Researcher: The target is a ferroxidase from core chlorophytes.

Target sequence: MPALRAPHHLKFKRGFSEDLRVVSSSLTENDYHHVADATMEVMAEKLEAYVEESDVDGGDVEYSQGVLTVKLGPKGTFVVNKQTPNRQIWLSSPVSGPFRFDYEGGRWRYSRDHRDLLLLLQEEIGGLVGRPLQLE

Starting minibinder: QVSLRDLLSDAEIRQFRRMFDELRELIDRIRRRRREGGGNDEDIEEFINMFAFFLFVMRRMFGDRDDFRWVLRELLQ

A model of the two together, with the target as the first chain:
């Protein structure tokens, strides 16, 4: 069942770079929830294990209702939130500030500099904790 | 009087400043569009959503604390 229907084909209209916003806005709400929930759940699972294994002082990871909260004690708190009306994922980072990510080609990217959500968290959280983090 | 630095780490203060700067930039953009004869409900909705996200982030950062309301009052001074 999961491999038989790839919603990505319906989301991507080929065109020039100006049409990327149109592709993002073309996601149905169900398609958005499918890809966004998959991303959030992978992040939550891996960050929960990472924070526990790293024994981070004041560390805590909570995921519910489309909101992922990663507390790193005095190093700060990351908040990742689904924004369904915009078909986006929003991030508040204590390192680099707020981001609004769009779904493009199977990845969540910031339109201004193309930074990838998972790579950003991997680099920043890994750097703050001092241990390698793999979010994929 | 208790300062924000007594309650928030440097990282938390920077996070707050960046989010506040984003809100300020949005307000400035809305004001510019209104002066130019533009502006619409979509601009206002974007501000409302960003402001709501900002408050939500603050609640996650210190919302379980007994002093959450006091912290908010200090931020609004």
């Amino acid at each position: 069942m999961p491999a038989l229907r790839a919603p990505h084909h319906l989301k991507f209209k080929r065109g020039f770079s100006e049409d990327l916003r149109v592709v993002s806005s073309s996601l149905t709400e169900n398609d958005y929830h499918h890809v966004a929930d998959a991303t959030m759940e992978v992040m939550a699972e891996k960050l929960e294990a990472y924070v526990e294994e790293s024994d981070v002082d004041g560390g805590d990871v909570e995921y519910s209702q489309g909101v992922l909260t990663v507390k790193l004690g005095p190093k700060g708190t990351f908040v990742v939130n689904k924004q369904t009306p915009n078909r986006q994922i929003w991030l508040s980072s204590p390192v680099s500030g707020p981001f609004r990510f769009d779904y493009e080609g199977g990845r969540w990217r910031y339109s201004r500099d193309h930074r990838d959500l998972l790579l950003l968290l991997q680099e920043e959280i890994g750097g703050l904790v001092g241990r390698p983090l793999q979010l994929e | 009087q208790v300062s924000l630095r007594d309650l928030l780490s440097d990282a938390e203060i920077r996070q707050f400043r960046r989010m506040f700067d984003e809100l300020r930039e949005l307000i400035d953009r809305i004001r510019r569009r209104r002066r130019e004869g533009g502006g619409n409900d979509e601009d206002i909705e974007e501000f409302i959503n960003m402001f709501a996200f900002f408050l939500f982030v603050m609640r996650r950062m210190f919302g379980d604390r007994d002093d959450f309301r006091w912290v908010l009052r200090e931020l609004l001074q």

Modeller: Every structure and binding outcome here is a computed prediction, not a measurement.

Researcher: What happens if the binder takes F to W at position 56 and V to W at position 57?

Modeller: The modelled interaction gets much weaker. On binder helix 2, F56 rests against target V67 and V79, and V57 against V79 and S92. The mutant cannot be placed reliably, perhaps because the tryptophans crowd this strand surface. The starting design remains the incumbent.

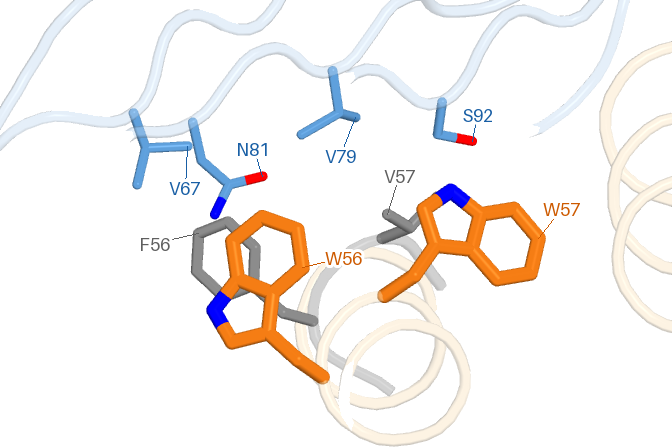
F to W at position 56 and V to W at position 57 near target V67, V79, N81 and S92, with old side chains gray, new ones orange and target residues blue. Here and below, any dashes link polar atoms that lie close in one sampled model; only those that persist from model to model count as bonds in the text.

Researcher: And V to F at position 57, with D to N at position 64?

Modeller: That is predicted to diminish binding sharply, leaving no dependable binding geometry. Binder D64 lies in a loop without lasting target contact, so excess bulk at position 57 is the likelier cause, though neither change is isolated.

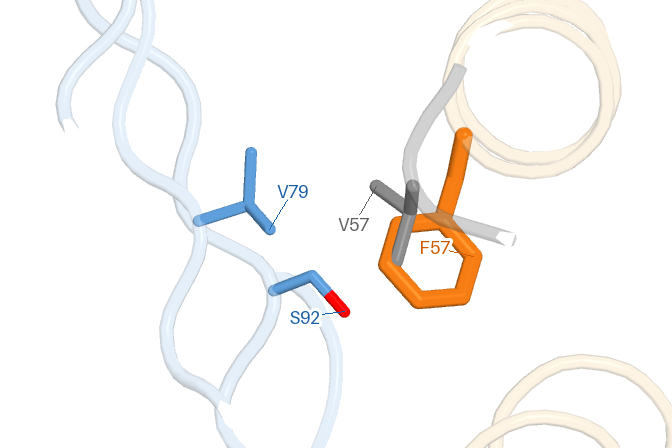
V to F at position 57, beside target V79 and S92.

Researcher: What about E to D at position 22 and F to L at position 53?

Modeller: This mutant is predicted to bind far more weakly, and its placement is uncertain. Binder E22, on helix 1, originally meets target P98 and forms a salt bridge with R100, while binder F53 covers target N81, W90, L91 and S92. Both replacements may be too small to keep those contacts.

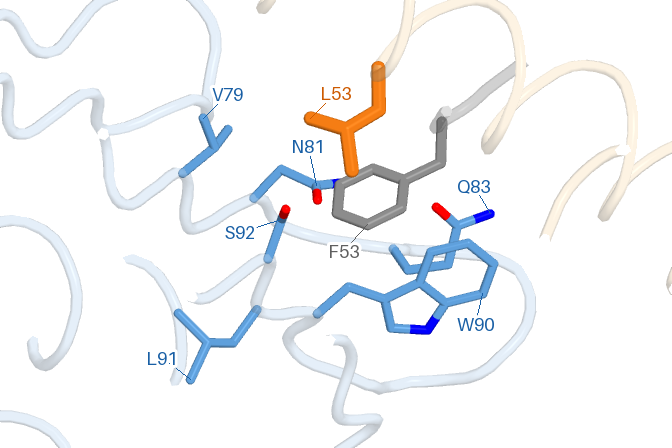
F to L at position 53, among target N81, W90, L91 and S92.

Researcher: How do L to I at position 26 and E to D at position 46 fare?

Modeller: The modelled interface improves, and this becomes the incumbent. Binder I26 grazes target R100, where L26 had no regular contact, and D46 on helix 2 keeps the salt bridge to R100 with a shorter side chain. Binder M19 also gains contact with target S92, and binder E25 pairs with target R112. The benefit may come from a subtly different fit.

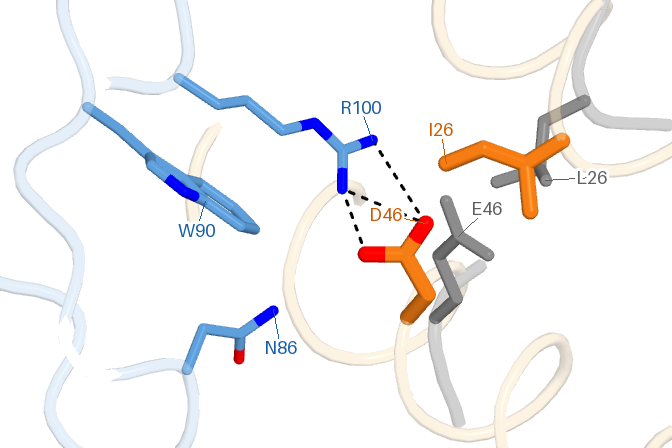
E to D at position 46 and L to I at position 26, near target N86, W90 and R100.

Researcher: What follows from I to Y at position 26 and N to Y at position 49?

Modeller: The modelled interaction gets weaker. Binder Y26 hydrogen-bonds to target R100, and Y49 adds target P85 to the W90 contact that N49 made. However, binder E22 loses its salt bridge to R100 and binder M19 leaves target S92, which may outweigh the gains.

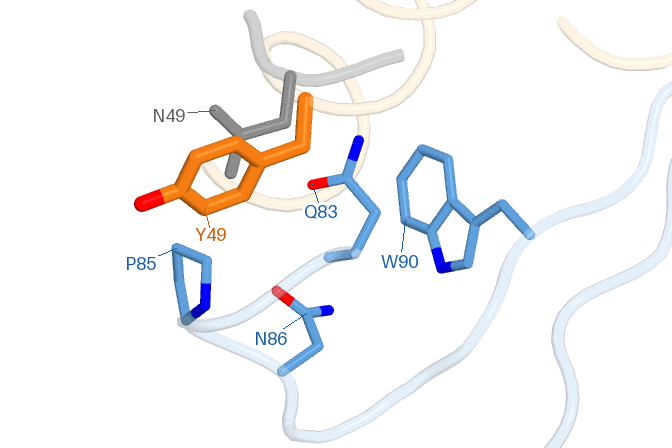
N to Y at position 49, beside target P85 and W90.

Researcher: And D to Y at position 46, with R to K at position 60?

Modeller: The pair is predicted to diminish binding. Binder Y46 touches target L20, W90 and R100, but trades the R100 salt bridge for a hydrogen bond. On helix 2, K60 keeps R60's pairing with target E62 and gains a backbone hydrogen bond with K71, yet no longer hydrogen-bonds to T69. The bridge from binder E25 to target R112 also goes. Lost charge pairing is a plausible cause.

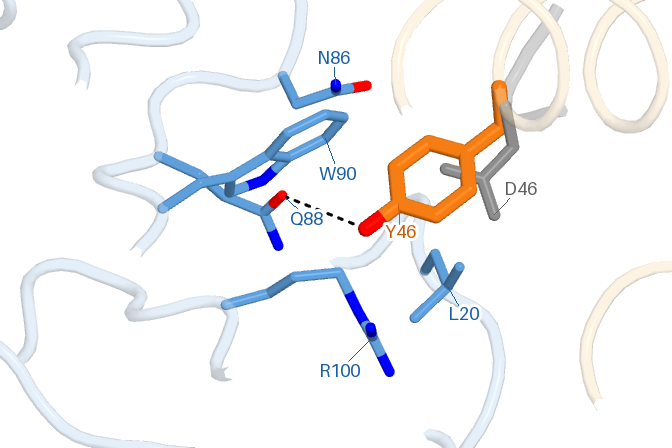
D to Y at position 46, near target L20, W90 and R100.

Researcher: What about R to V at position 18 and F to I at position 53?

Modeller: The modelled interface deteriorates severely, with no trustworthy arrangement of the complex. In the incumbent, binder R18 on helix 1 hydrogen-bonds to the target's V95 backbone and lies along S96 and G97. Valine's side chain cannot make that bond, and isoleucine lacks F53's flat ring, so either change could be responsible.

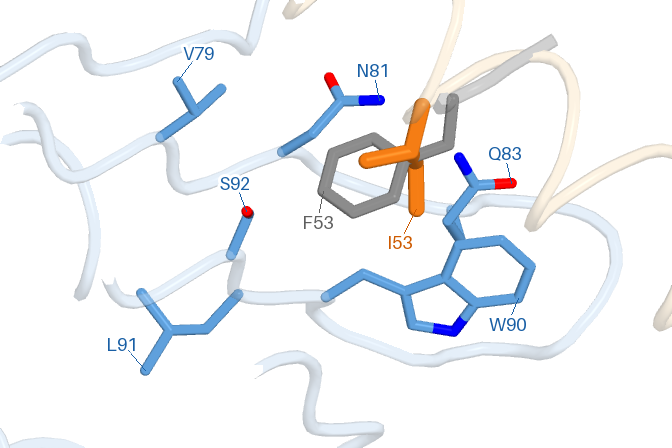
F to I at position 53, overlaid on the earlier design's pose, with target N81, W90, L91 and S92.

Researcher: How about D to A at position 21 and R to Q at position 24?

Modeller: This mutant is predicted to bind more tightly and becomes the incumbent. Neither helix 1 position consistently touches the target before or after, so the contacts do not explain the gain.

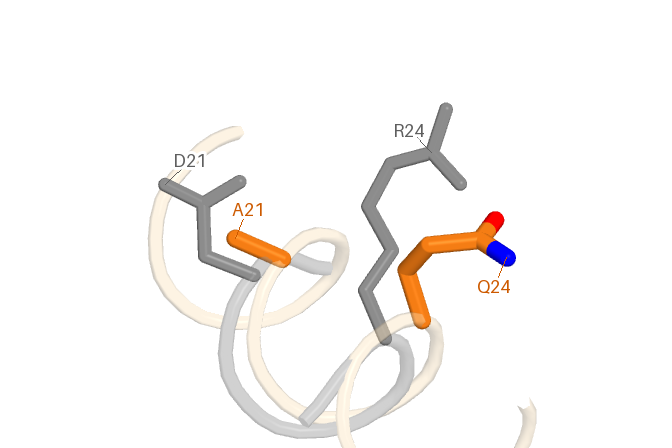
D to A at position 21 and R to Q at position 24, with no target residue near enough to draw.

Researcher: What do R to H at position 18 and E to D at position 25 do?

Modeller: They are predicted to diminish binding. Binder H18 preserves arginine's contacts with the target loop, while D25 loses E25's faint contact with target R112. Binder N49 and M50 leave target W90, and binder R29 approaches the similarly charged R112. Those shifts may cost more than new contacts with target K75 and P98 repay.

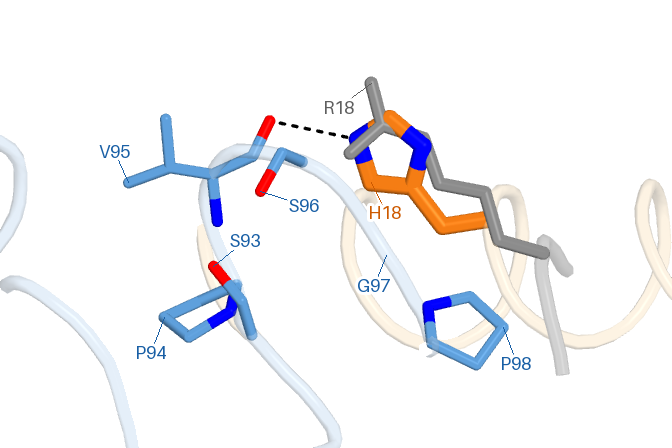
R to H at position 18, beside target V95, S96 and G97.

Researcher: And E to R at position 25, with D to F at position 46?

Modeller: The modelled interaction gets weaker. Binder R25 finds no lasting partner, and F46 lies against target N86, W90 and R100 without a salt bridge. As with tyrosine, a ring seems a poor substitute for the acid, although position 25 may contribute.

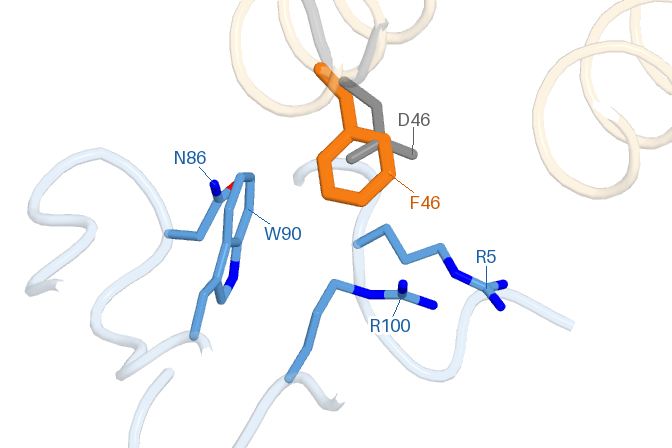
D to F at position 46, near target N86, W90 and R100.

Researcher: What if R to H at position 18 comes with F to Y at position 53?

Modeller: The mutant is predicted to bind more weakly. Binder H18 again holds the loop, and Y53 hydrogen-bonds to target N81 and the S92 backbone but loses L91. Binder N49 leaves target W90, binder V57 leaves target V79, and binder R29 again nears target R112. Since both histidine mutants share some shifts, tyrosine cannot take all the blame.

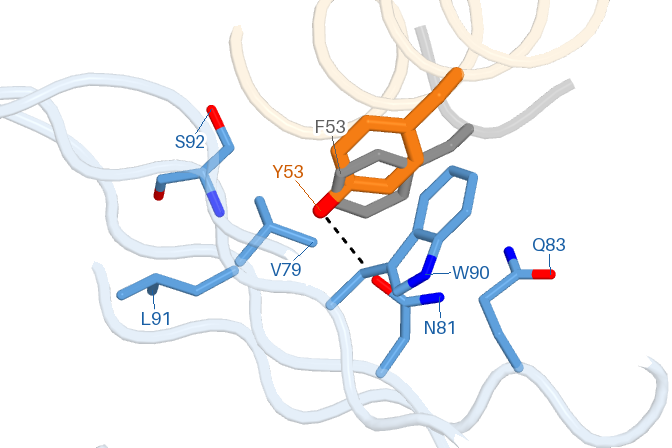
F to Y at position 53, among target N81, W90, L91 and S92.

Researcher: How do E to Q at position 25 and R to H at position 60 fare?

Modeller: The modelled interface deteriorates greatly. Binder Q25 still skims target R112, but H60 meets only target V67, giving up arginine's salt bridge to E62 and hydrogen bond to T69. Histidine is shorter and mostly neutral, which probably matters more than the bridge gained between binder E22 and target R112.

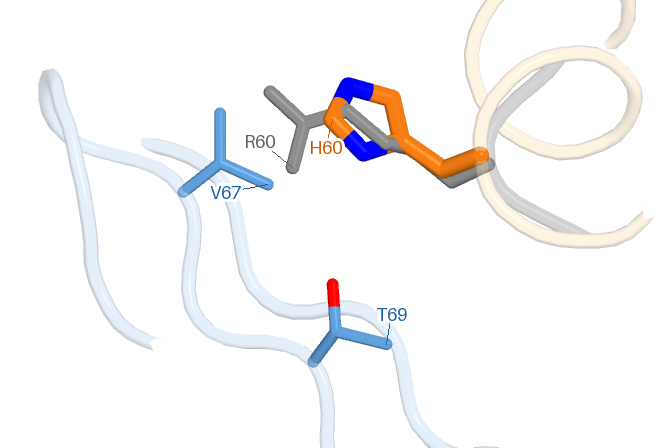
R to H at position 60 near target V67 and T69, with the old binder overlaid on the new pose.

Researcher: What about Q to R at position 15 and F to L at position 53?

Modeller: They are predicted to diminish binding drastically, and the binder has no reliable placement. Its Q15, on helix 1, normally hydrogen-bonds to target S92 and the T77 backbone while nestling against S93 and P94. Arginine may not fit there, and losing the F53 ring again accompanies a large setback.

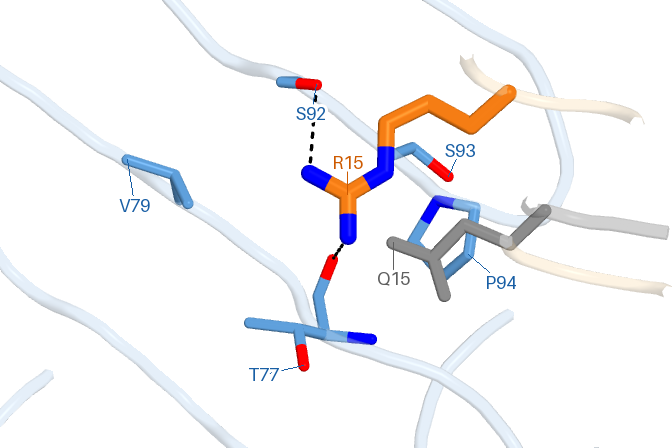
Q to R at position 15, near target T77, S92, S93 and P94.

Researcher: And E to L at position 22, with R to V at position 60?

Modeller: The modelled interaction gets far weaker. Binder L22 touches target P98 instead of pairing with R100. Binder V60 sits against target T69 and V79, without arginine's bonds to E62 and T69. Nonpolar contact apparently cannot replace these polar links.

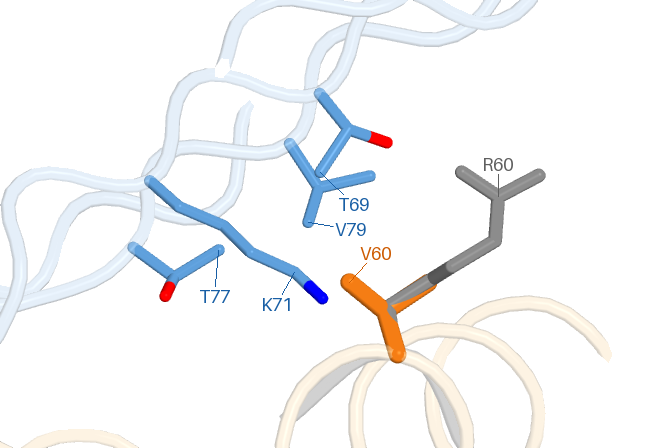
R to V at position 60 near target T69 and V79, with the old binder overlaid on the new pose.

Researcher: What follows from F to I at position 56 and D to E at position 66?

Modeller: The pair is predicted to boost binding and gives a new incumbent. Binder I56 keeps target V67 but releases V79, binder M19 leaves target S92, and loop position 66 has no persistent contact either way. A smaller residue at 56 might let the helix settle better, but the contacts offer no clear explanation.

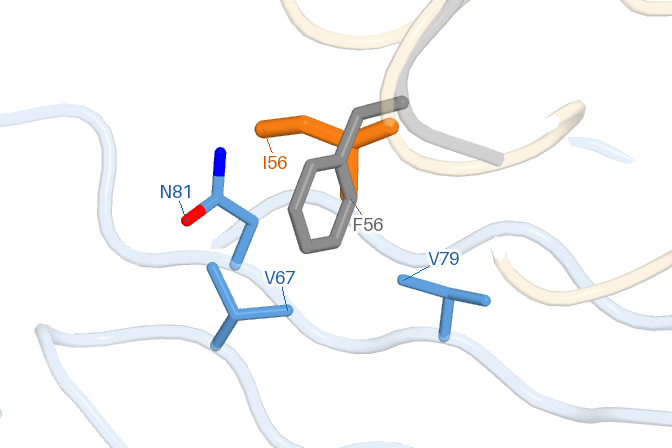
F to I at position 56, beside target V67, V79 and N81.

Researcher: How about E to Q at position 45 and M to T at position 50?

Modeller: Predicted binding is essentially unchanged, so the incumbent stays. On helix 2, position 45 engages the target in neither form. Binder T50 retains methionine's contact with target W90 and adds a hydrogen bond to R100, perhaps offset by binder M19 leaving target P98.

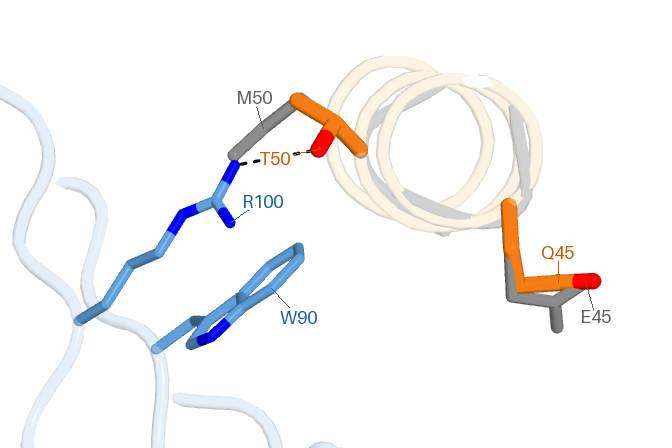
M to T at position 50 and E to Q at position 45, with target W90 and R100.

Researcher: Which design is best overall?

Modeller: The one carrying A21, Q24, I26, D46, I56 and E66, which is predicted to bind far more tightly than the start: QVSLRDLLSDAEIRQFRRMFAELQEIIDRIRRRRREGGGNDEDIEDFINMFAFFLIVMRRMFGDREDFRWVLRELLQ

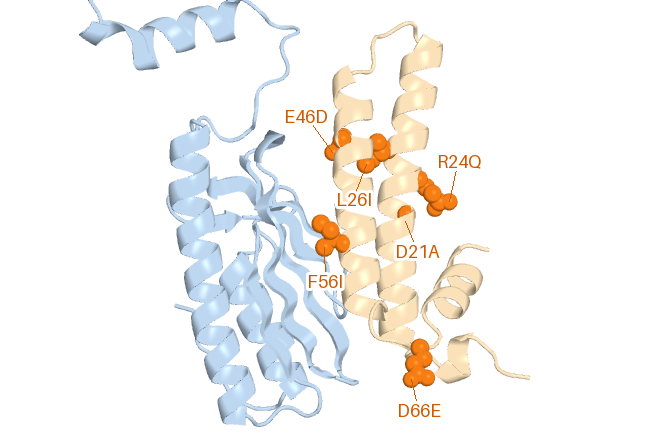
The final complex, with the target pale blue, the binder pale orange and side chains that differ from the start as orange spheres.

Researcher: What does this target want from a binder?

Modeller: The predictions favor a hydrophobic helix 2 face against the target's strands: phenylalanine at binder position 53 over target W90 and its neighbours, and modest aliphatic side chains at 56 and 57 against target V67 and V79. Binder N49 and M50 also meet W90, with threonine tolerated at 50, and binder M61 covers target T77.

Around that face, they favor polar anchors: binder Q15 and R18 bonding to the target backbone, an acid at 46 facing target R100, and arginine at 60 reaching target T69. In the final model, binder D64 also pairs with target K71.

They disfavor large rings at 57, replacing F53 or R60, and exchanging salt bridges for extra nonpolar contact. Because the changes come in pairs, each preference for a single position remains an inference.